# Nanobody substitutions at the surface of a helix-turn-helix protein

The target was a helix-turn-helix domain-containing protein.

Target sequence: MTTHYRRHHRSPKDELLPLTVVLDELGITRASWYRWRNRGLGPKVHRLPNGHLRVRRSELDSFLREMEES

Starting nanobody, numbered sequentially along the chain: EVQLVESGGGLVQPGGSLTLSCAASGSLSSMRQLAWYRQAPGKKRELVAEILGGKLTFYMDSVKGRFTISRDNAKNSVYLQMNSLRAEDTAVYYCAARGREGSSGGQTHWGQGTLVTVSS

Predicted starting complex, target first:
């Protein structure tokens, strides 16, 4: 018996998000973002060859879930 | 729409303590960033302390170790405990809240401010 769940394939929608989108979703200012990053906090960041920062949708969502701890 | 009202300001001697409170008319539980800012006469408004989510905190260097920000979602309030106060801490203190609100996610809600005066 073989069971497959094809909806777990990484979809095109696990895209690399620009910082502006990430800030809007987190609900924080850009200044706060850099303060937190300097402390090693925040979702995993991917650096593009041109130096711009990106965050995957799945990584942002995981960080948002962690922020809801009591 | 969240409305914020600060209280607890007043006159205090150097070395003294105050607790500022900020009561919200709407739910703070949906607000991911809560903060205290201050503005002294003739100065720009500056961040004093912020809390992200439940417990991630940041403090400006000059208040670190002396001030503590906290939130209490059950009381719909945010607090700033201020110890070892100095004359340079004299300012109007503002409560701020920011969260995702539809597509406008960058909007900050501000209170009207409470005056703290540190003077001998």
């Amino acid at each position: 018996m073989t069971t497959h769940y094809r909806r777990h394939h990484r979809s095109p929608k696990d895209e690399l998000l620009p910082l502006t989108v990430v800030l809007d979703e987190l609900g924080i200012t850009r200044a706060s973002w850099y303060r937190w990053r300097n402390r090693g906090l925040g979702p995993k960041v991917h650096r593009l060859p041109n130096g711009h920062l990106r965050v995957r949708r799945s990584e942002l969502d995981s960080f948002l879930r962690e922020m809801e701890e009591s | 729409e969240v409305q914020l009202v600060e209280s607890g300001g007043g006159l205090v001697q150097p070395g003294g303590s105050l607790t500022l409170s900020c009561a919200a008319s709407g739910s703070l539980s949906s607000m991911r960033q809560l903060a205290w800012y201050r503005q002294a006469p003739g100065k720009k408004r500056e961040l004093v302390a912020e809390i992200l989510g439940g417990k991630l905190t940041f403090y400006m260097d000059s208040v670190k170790g002396r001030f503590t920000i906290s939130r209490d979602n059950a009381k719909n309030s945010v607090y700033l405990q201020m110890n070892s106060l100095r004359a340079e801490d004299t300012a109007v203190y503002y409560c701020a809240a920011r969260g995702r609100e539809g597509s406008s996610g960058g909007q900050t809600h501000w209170g009207q401010g409470t005056l703290v005066t540190v003077s001998s």

All structures and effects on binding were predicted by computation, not measured.

## G54T/K55N

The CDR2 mutant G54T/K55N came out level with the starting design in the prediction. Where G54 had only grazed target M67, threonine hydrogen-bonded to the backbone of target E69 and lay against S70. K55 had rested on that same serine, whereas N55 found no lasting partner. Gain and loss may have cancelled, and the starting nanobody remained the working design.

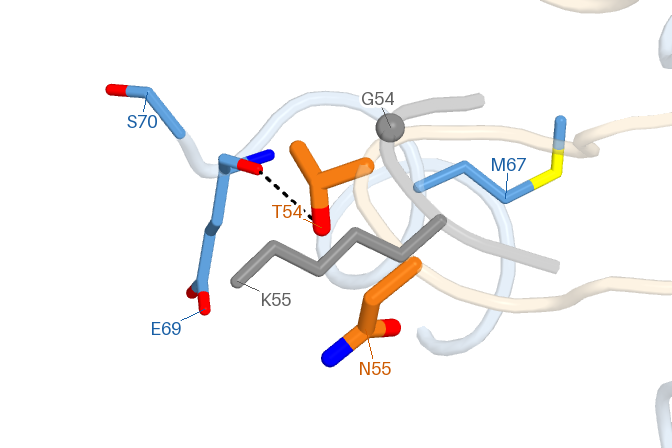
G54T/K55N beside target M67, E69 and S70, with old side chains in gray, new ones in orange and target residues in blue. Here and below, any dashes link polar atoms that lie close in one sampled model; the text counts only contacts that most of the models share.

## Q33L/G54R

With Q33L/G54R, the modelled interface improved. In CDR1, Q33 had touched target I28 and hydrogen-bonded to S32 and the T29 backbone. Leucine gave up those bonds for nonpolar contact with target I28 and W36, while R54 reached target S70. Nearby, binder L52 and L56 met target F63, L56 left W36, and target R39 exchanged a hydrogen bond to the binder's T57 backbone for a salt bridge with binder D61.

A hydrophobic residue plausibly suited the I28 surface, although neither substitution was tested alone. Both entered the working design.

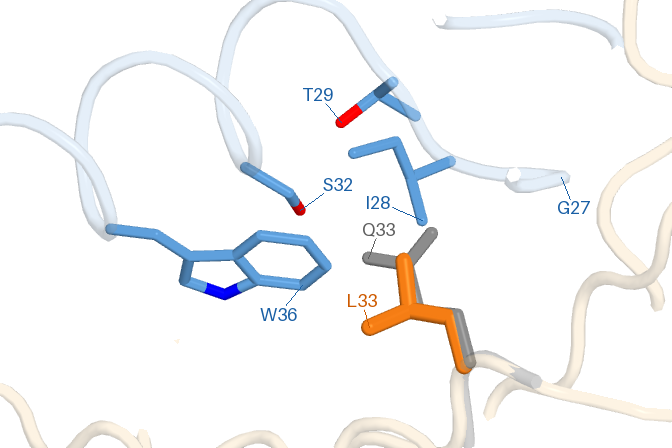
Q33L with target G27, I28, T29, S32 and W36.

## G99Q/R100K

G99Q/R100K, in CDR3, left the modelled interface about as good as before. Glutamine lost the glycine's faint contact with target G27. Lysine only skimmed target D24, E25 and G27, whereas arginine had lain against E25, and binder L56 regained target W36. The arginine's packing therefore seemed dispensable, at least with the positive charge preserved. Neither substitution was kept.

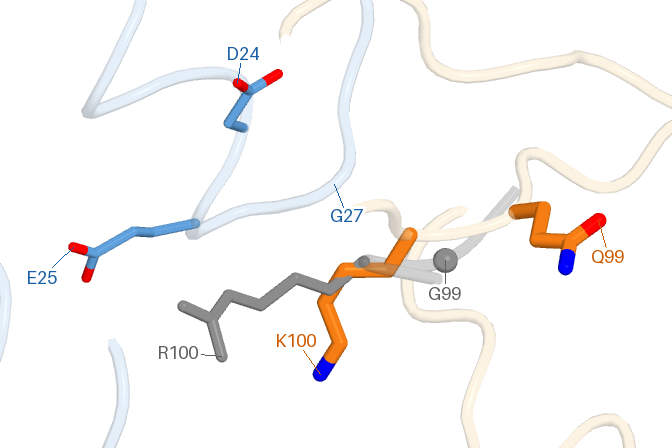
G99Q/R100K with target D24, E25 and G27.

## L33I

The L33I mutant came out behind the working design in the prediction. Leucine had contacted target I28 and W36, but with isoleucine the nanobody could not be placed reliably, so no new contacts could be read. Because the two residues are isomers, shape was the likely cause: branching next to the backbone may have fitted this CDR1 site poorly. Leucine stayed.

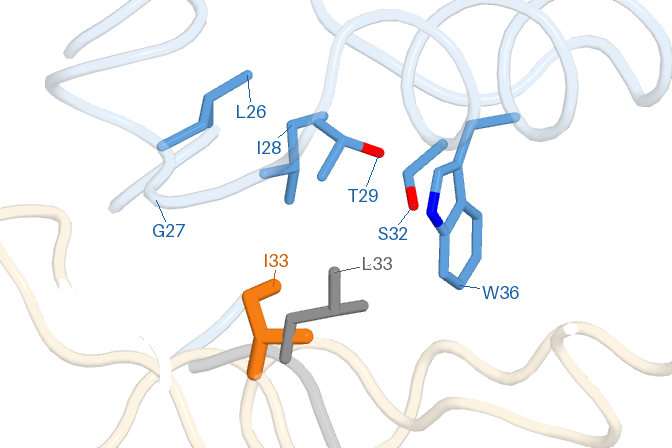
L33I with target L26, G27, I28, T29, S32 and W36.

## F58V/E101G

Combining F58V with E101G improved the modelled interface. At the end of CDR2, the smaller valine touched target R35, W36 and R39, just as phenylalanine had. In CDR3, E101 had lacked a stable partner, while G101 used its backbone to hydrogen-bond with target D24, including that residue's main chain. Binder L56 picked up target W36, and the salt bridge from binder D61 to target R39 disappeared.

Removing a negative charge near the acidic D24 may have let the loop approach, though the valine's share could not be separated. Both substitutions were carried forward.

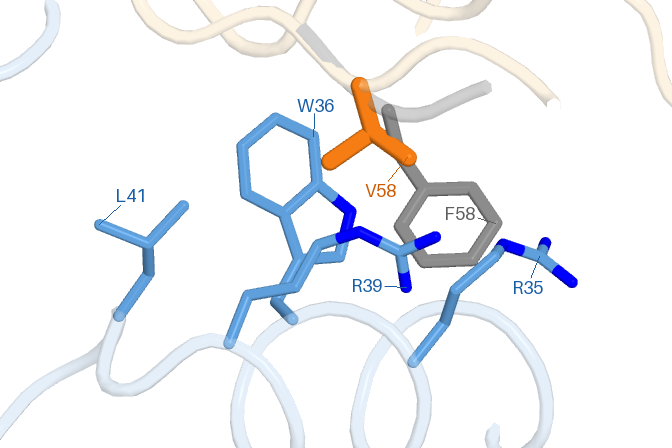
F58V with target R35, W36, R39 and L41.

## R98I/R100Y

The modelled interface deteriorated with R98I/R100Y. R98 had stretched along the target loop of G27, I28 and T29, which the shorter isoleucine hardly reached. Y100 lost the arginine's contact with target E25 and merely brushed G27. The main-chain bond between binder G101 and target D24 also went, as did a bond from binder R54 to the target E68 backbone. CDR3 may have needed long, positive side chains beside this acidic stretch, and both arginines were retained.

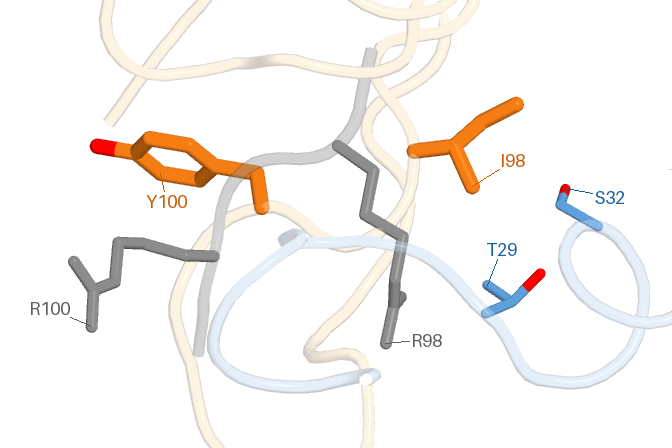
R98I/R100Y with target T29 and S32, the old binder superimposed on the new pose.

## K55H/G101Q

K55H/G101Q came out neither ahead nor behind in the prediction. K55 had leaned on target E66, whereas histidine touched M67 and hydrogen-bonded to the E69 backbone. Q101 kept a bond from its backbone to target D24 but lost the one between the main chains. Glycine was thus apparently not the only acceptable residue at 101. The working design did not change.

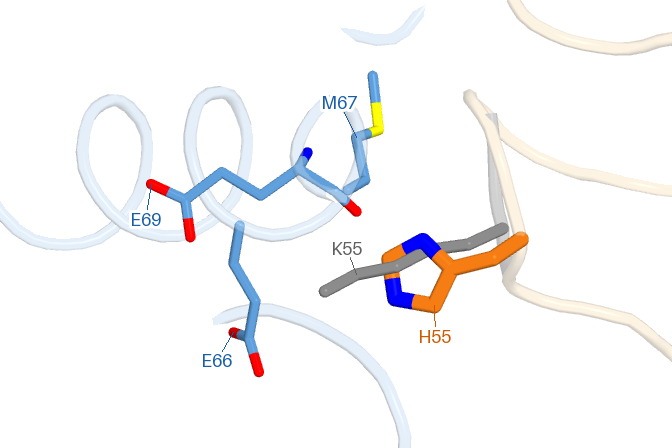
K55H with target E66, M67 and E69.

## K55R/V58E

The pair K55R/V58E fell behind in the prediction. R55 traded the lysine's contact with target E66 for a hydrogen bond to the E69 backbone. E58 stayed against target W36 and R39 and formed a salt bridge with the latter, but lost the valine's contact with R35. The new polar bonds did not explain the decline. One possibility was that stripping water from a carboxylate beside tryptophan cost more than the salt bridge returned. Both substitutions were dropped.

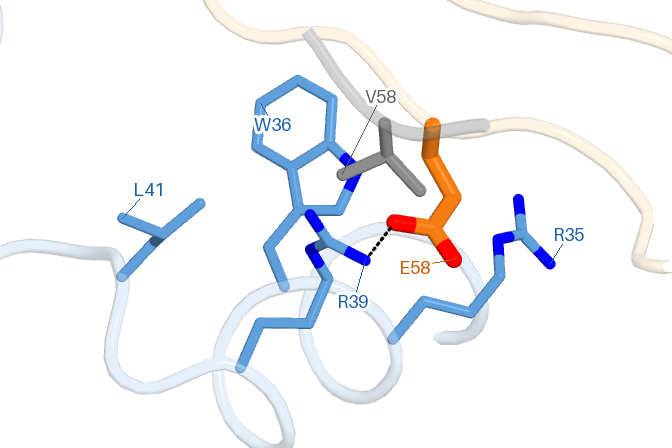
V58E with target R35, W36, R39 and L41.

## G102K

G102K made no appreciable difference to the modelled interface. Glycine and lysine alike made only glancing contact with target D24, so the added positive charge yielded no salt bridge. This CDR3 position probably lay too near the rim to matter, and glycine was kept.

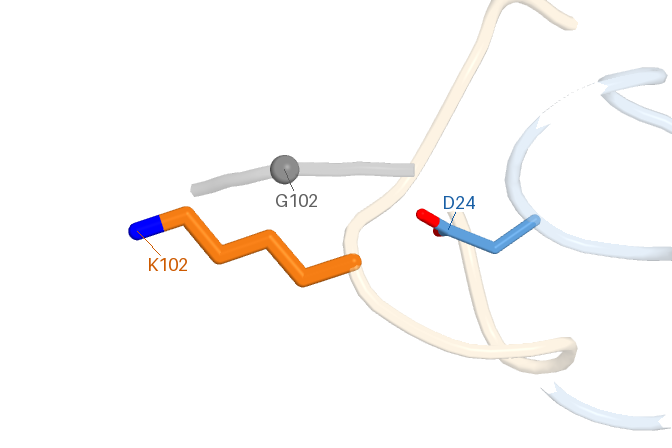
G102K with target D24.

## E50Y

With E50Y, the modelled interface deteriorated sharply. In CDR2, E50 had hydrogen-bonded to target S32 and W36, formed a salt bridge with R35 and lain against the W36 ring. The tyrosine mutant had no dependable binding geometry. A bulky, neutral ring presumably could not replace a carboxylate that served these neighbouring donors on one target helix. The working design kept E50.

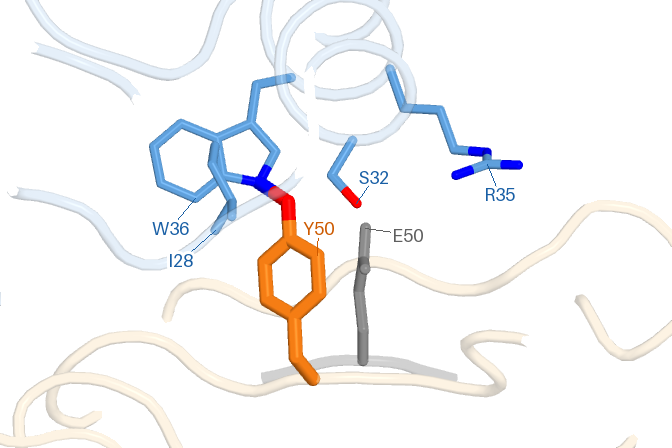
E50Y with target I28, S32, R35 and W36.

## E50V

E50V came out far behind in the prediction, and the model did not settle on a trustworthy complex. Valine offered neither a charge for target R35 nor an acceptor for S32 and W36. Since a small residue fared badly as well as a large one, loss of the glutamate's polar network was a likelier explanation than crowding alone. The mutant was set aside.

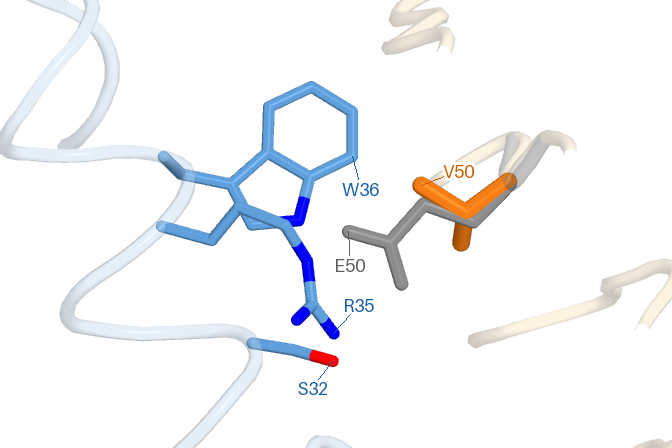
E50V overlaid on the earlier design's pose, with target S32, R35 and W36.

## L33F

The single substitution L33F came out ahead in the prediction. Like the leucine at this stage, phenylalanine lay against target I28, and the contacts changed only around it. Binder L52 shifted from target M67 to L26, and binder R98 gained a hydrogen bond to the target G27 backbone. The flat ring, unbranched at its first carbon unlike isoleucine, may have filled the space better and seated the neighbouring loops. F33 joined the working design.

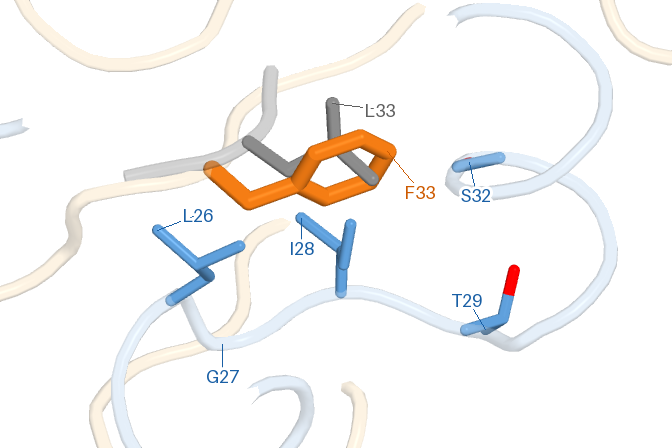
L33F with target L26, G27, I28, T29 and S32.

## E50H

E50H caused the modelled interface to deteriorate severely. The glutamate had still been bonded to target S32, R35 and W36, and no reliable arrangement emerged without it. Histidine can form hydrogen bonds but lacks the negative charge, so polarity alone appeared insufficient. Glutamate again stayed.

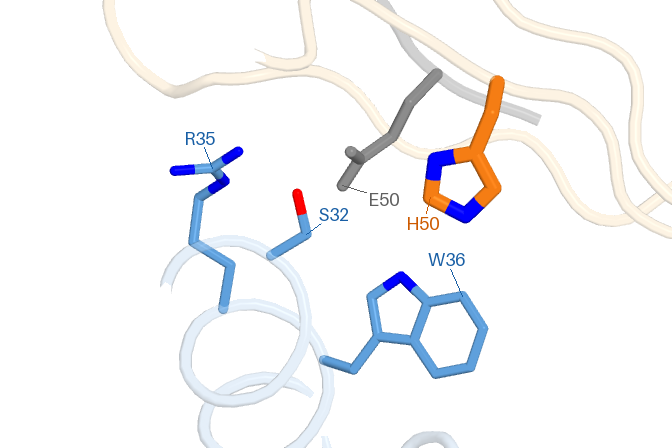
E50H with target S32, R35 and W36.

## L52F

The modelled interface improved greatly with L52F. Leucine at this CDR2 position had touched target L26, W36 and F63. Phenylalanine kept those partners and extended to I28, L64 and M67, while binder R32 lost its contact with target L26.

These target residues, drawn from distant parts of the sequence, formed a shared hydrophobic patch. The larger ring probably covered nonpolar surface that leucine had left unfilled. F52 was carried forward.

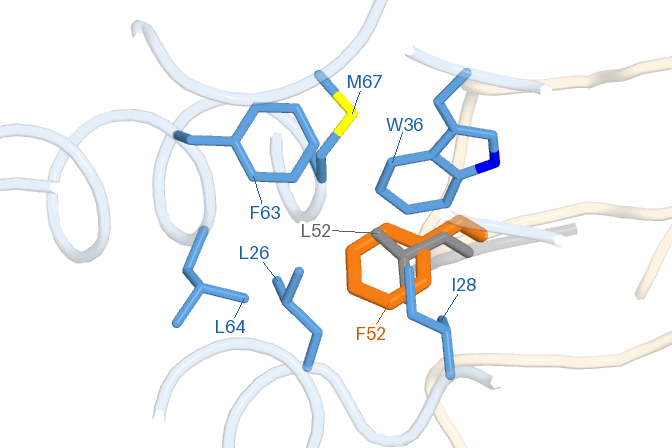
L52F with target L26, I28, W36, F63, L64 and M67.

## L56I/G101D

In the prediction, L56I/G101D came out behind. Isoleucine in CDR2 retained the leucine's contacts with target W36, L41, F63 and M67. D101 lost the glycine's main-chain bond to target D24 and, like the original glutamate, had no steady partner. Repulsion between acidic residues would fit both cases and the tolerance of neutral glutamine, though an effect of I56 could not be excluded. Neither substitution was adopted.

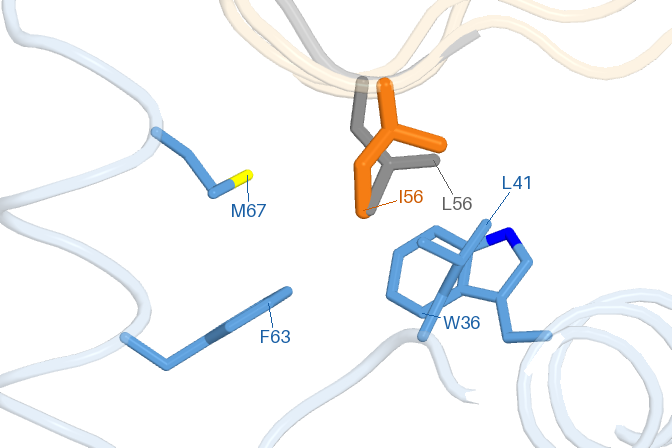
L56I with target W36, L41, F63 and M67.

## F52R

F52R put the nanobody far behind the working design in the prediction. Phenylalanine had nestled among target L26, I28, W36, F63, L64 and M67, whereas the arginine mutant could not be positioned with any certainty. Burying a charge in such nonpolar surroundings was probably too costly, and F52 remained.

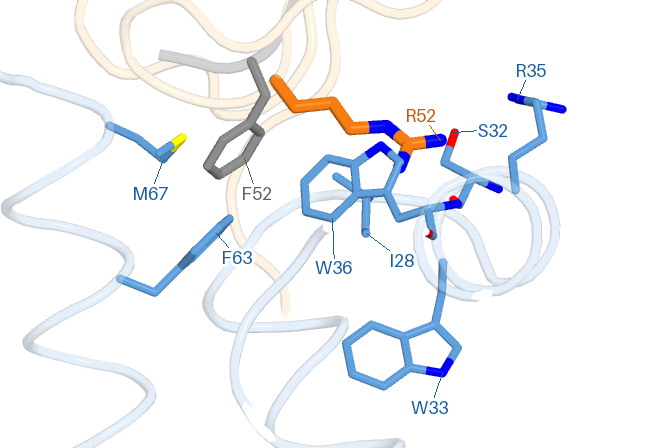
F52R overlaid on the earlier design's pose, with target I28, S32, W33, R35, W36, F63 and M67.

## V58I

The modelled interface held roughly steady with V58I. Valine by now touched only target R39, and isoleucine also reached R35, W36 and L41. However, binder E50 lost its hydrogen bond to target S32, and binder K55 moved off target M67. Those losses may have offset the wider packing. The working design retained valine.

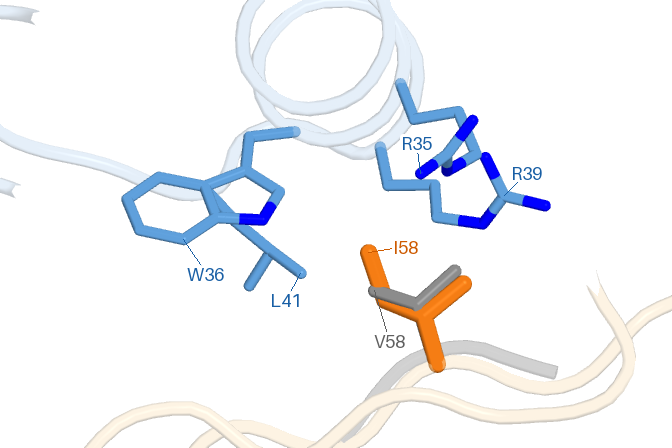
V58I with target R35, W36, R39 and L41.

## F52Y

F52Y came out about even in the prediction. Tyrosine preserved all the phenylalanine's hydrophobic partners and added a hydrogen bond to the backbone of target L26, while binder R32 lost its bond to the target E25 backbone. The aromatic ring seemed to be what counted, with no net benefit from the hydroxyl. Phenylalanine was kept.

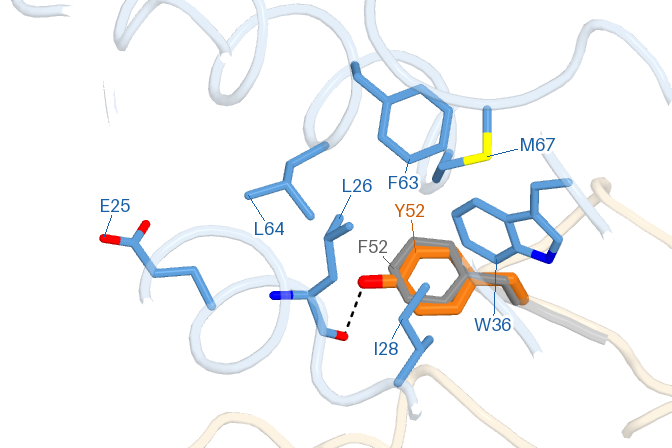
F52Y with target E25, L26, I28, W36, F63, L64 and M67.

## Q33F/L52F/G54R/F58V/E101G

The best design overall carried Q33F/L52F/G54R/F58V/E101G. It came out far ahead of the starting nanobody in the prediction, and its interface was modelled with confidence.

Final sequence: EVQLVESGGGLVQPGGSLTLSCAASGSLSSMRFLAWYRQAPGKKRELVAEIFGRKLTVYMDSVKGRFTISRDNAKNSVYLQMNSLRAEDTAVYYCAARGRGGSSGGQTHWGQGTLVTVSS

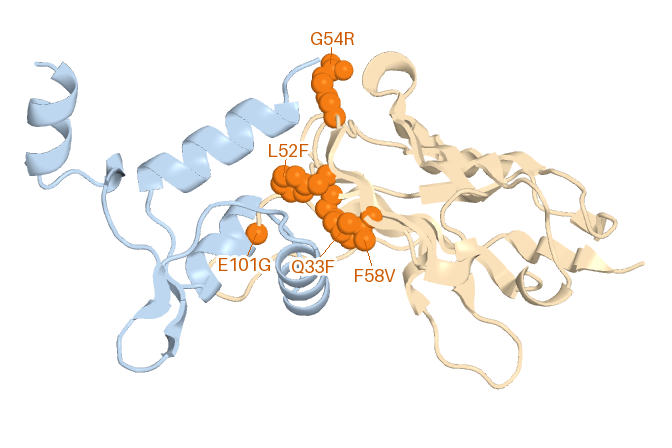
The whole final complex, with the target in pale blue, the binder in pale orange and side chains that differ from the start as orange spheres.

The predictions favored a binder with a hydrophobic centre beside a charged anchor. The centre called for an aromatic residue at binder position 52, phenylalanine or tyrosine, against target L26, I28, W36, F63, L64 and M67. Binder L56 flanked it, and phenylalanine was the best residue tried at 33 for covering target I28. The anchor was binder E50, bonded to target S32, R35 and W36, and every replacement tried there was heavily disfavored.

Around this core, the predictions favored valine or isoleucine at binder position 58, arginine at 98 along the target's G27 to T29 loop, a basic residue at 100, and glycine or neutral glutamine at 101 near target D24. These preferences were less certain because most rested on paired substitutions. Binder positions 55, 99 and 102 appeared more permissive. The changes to avoid for predicted binding were, above all, losing E50 or placing arginine at 52, followed by isoleucine at 33, hydrophobic replacement of both CDR3 arginines and, probably, an acidic side chain at 58 or 101.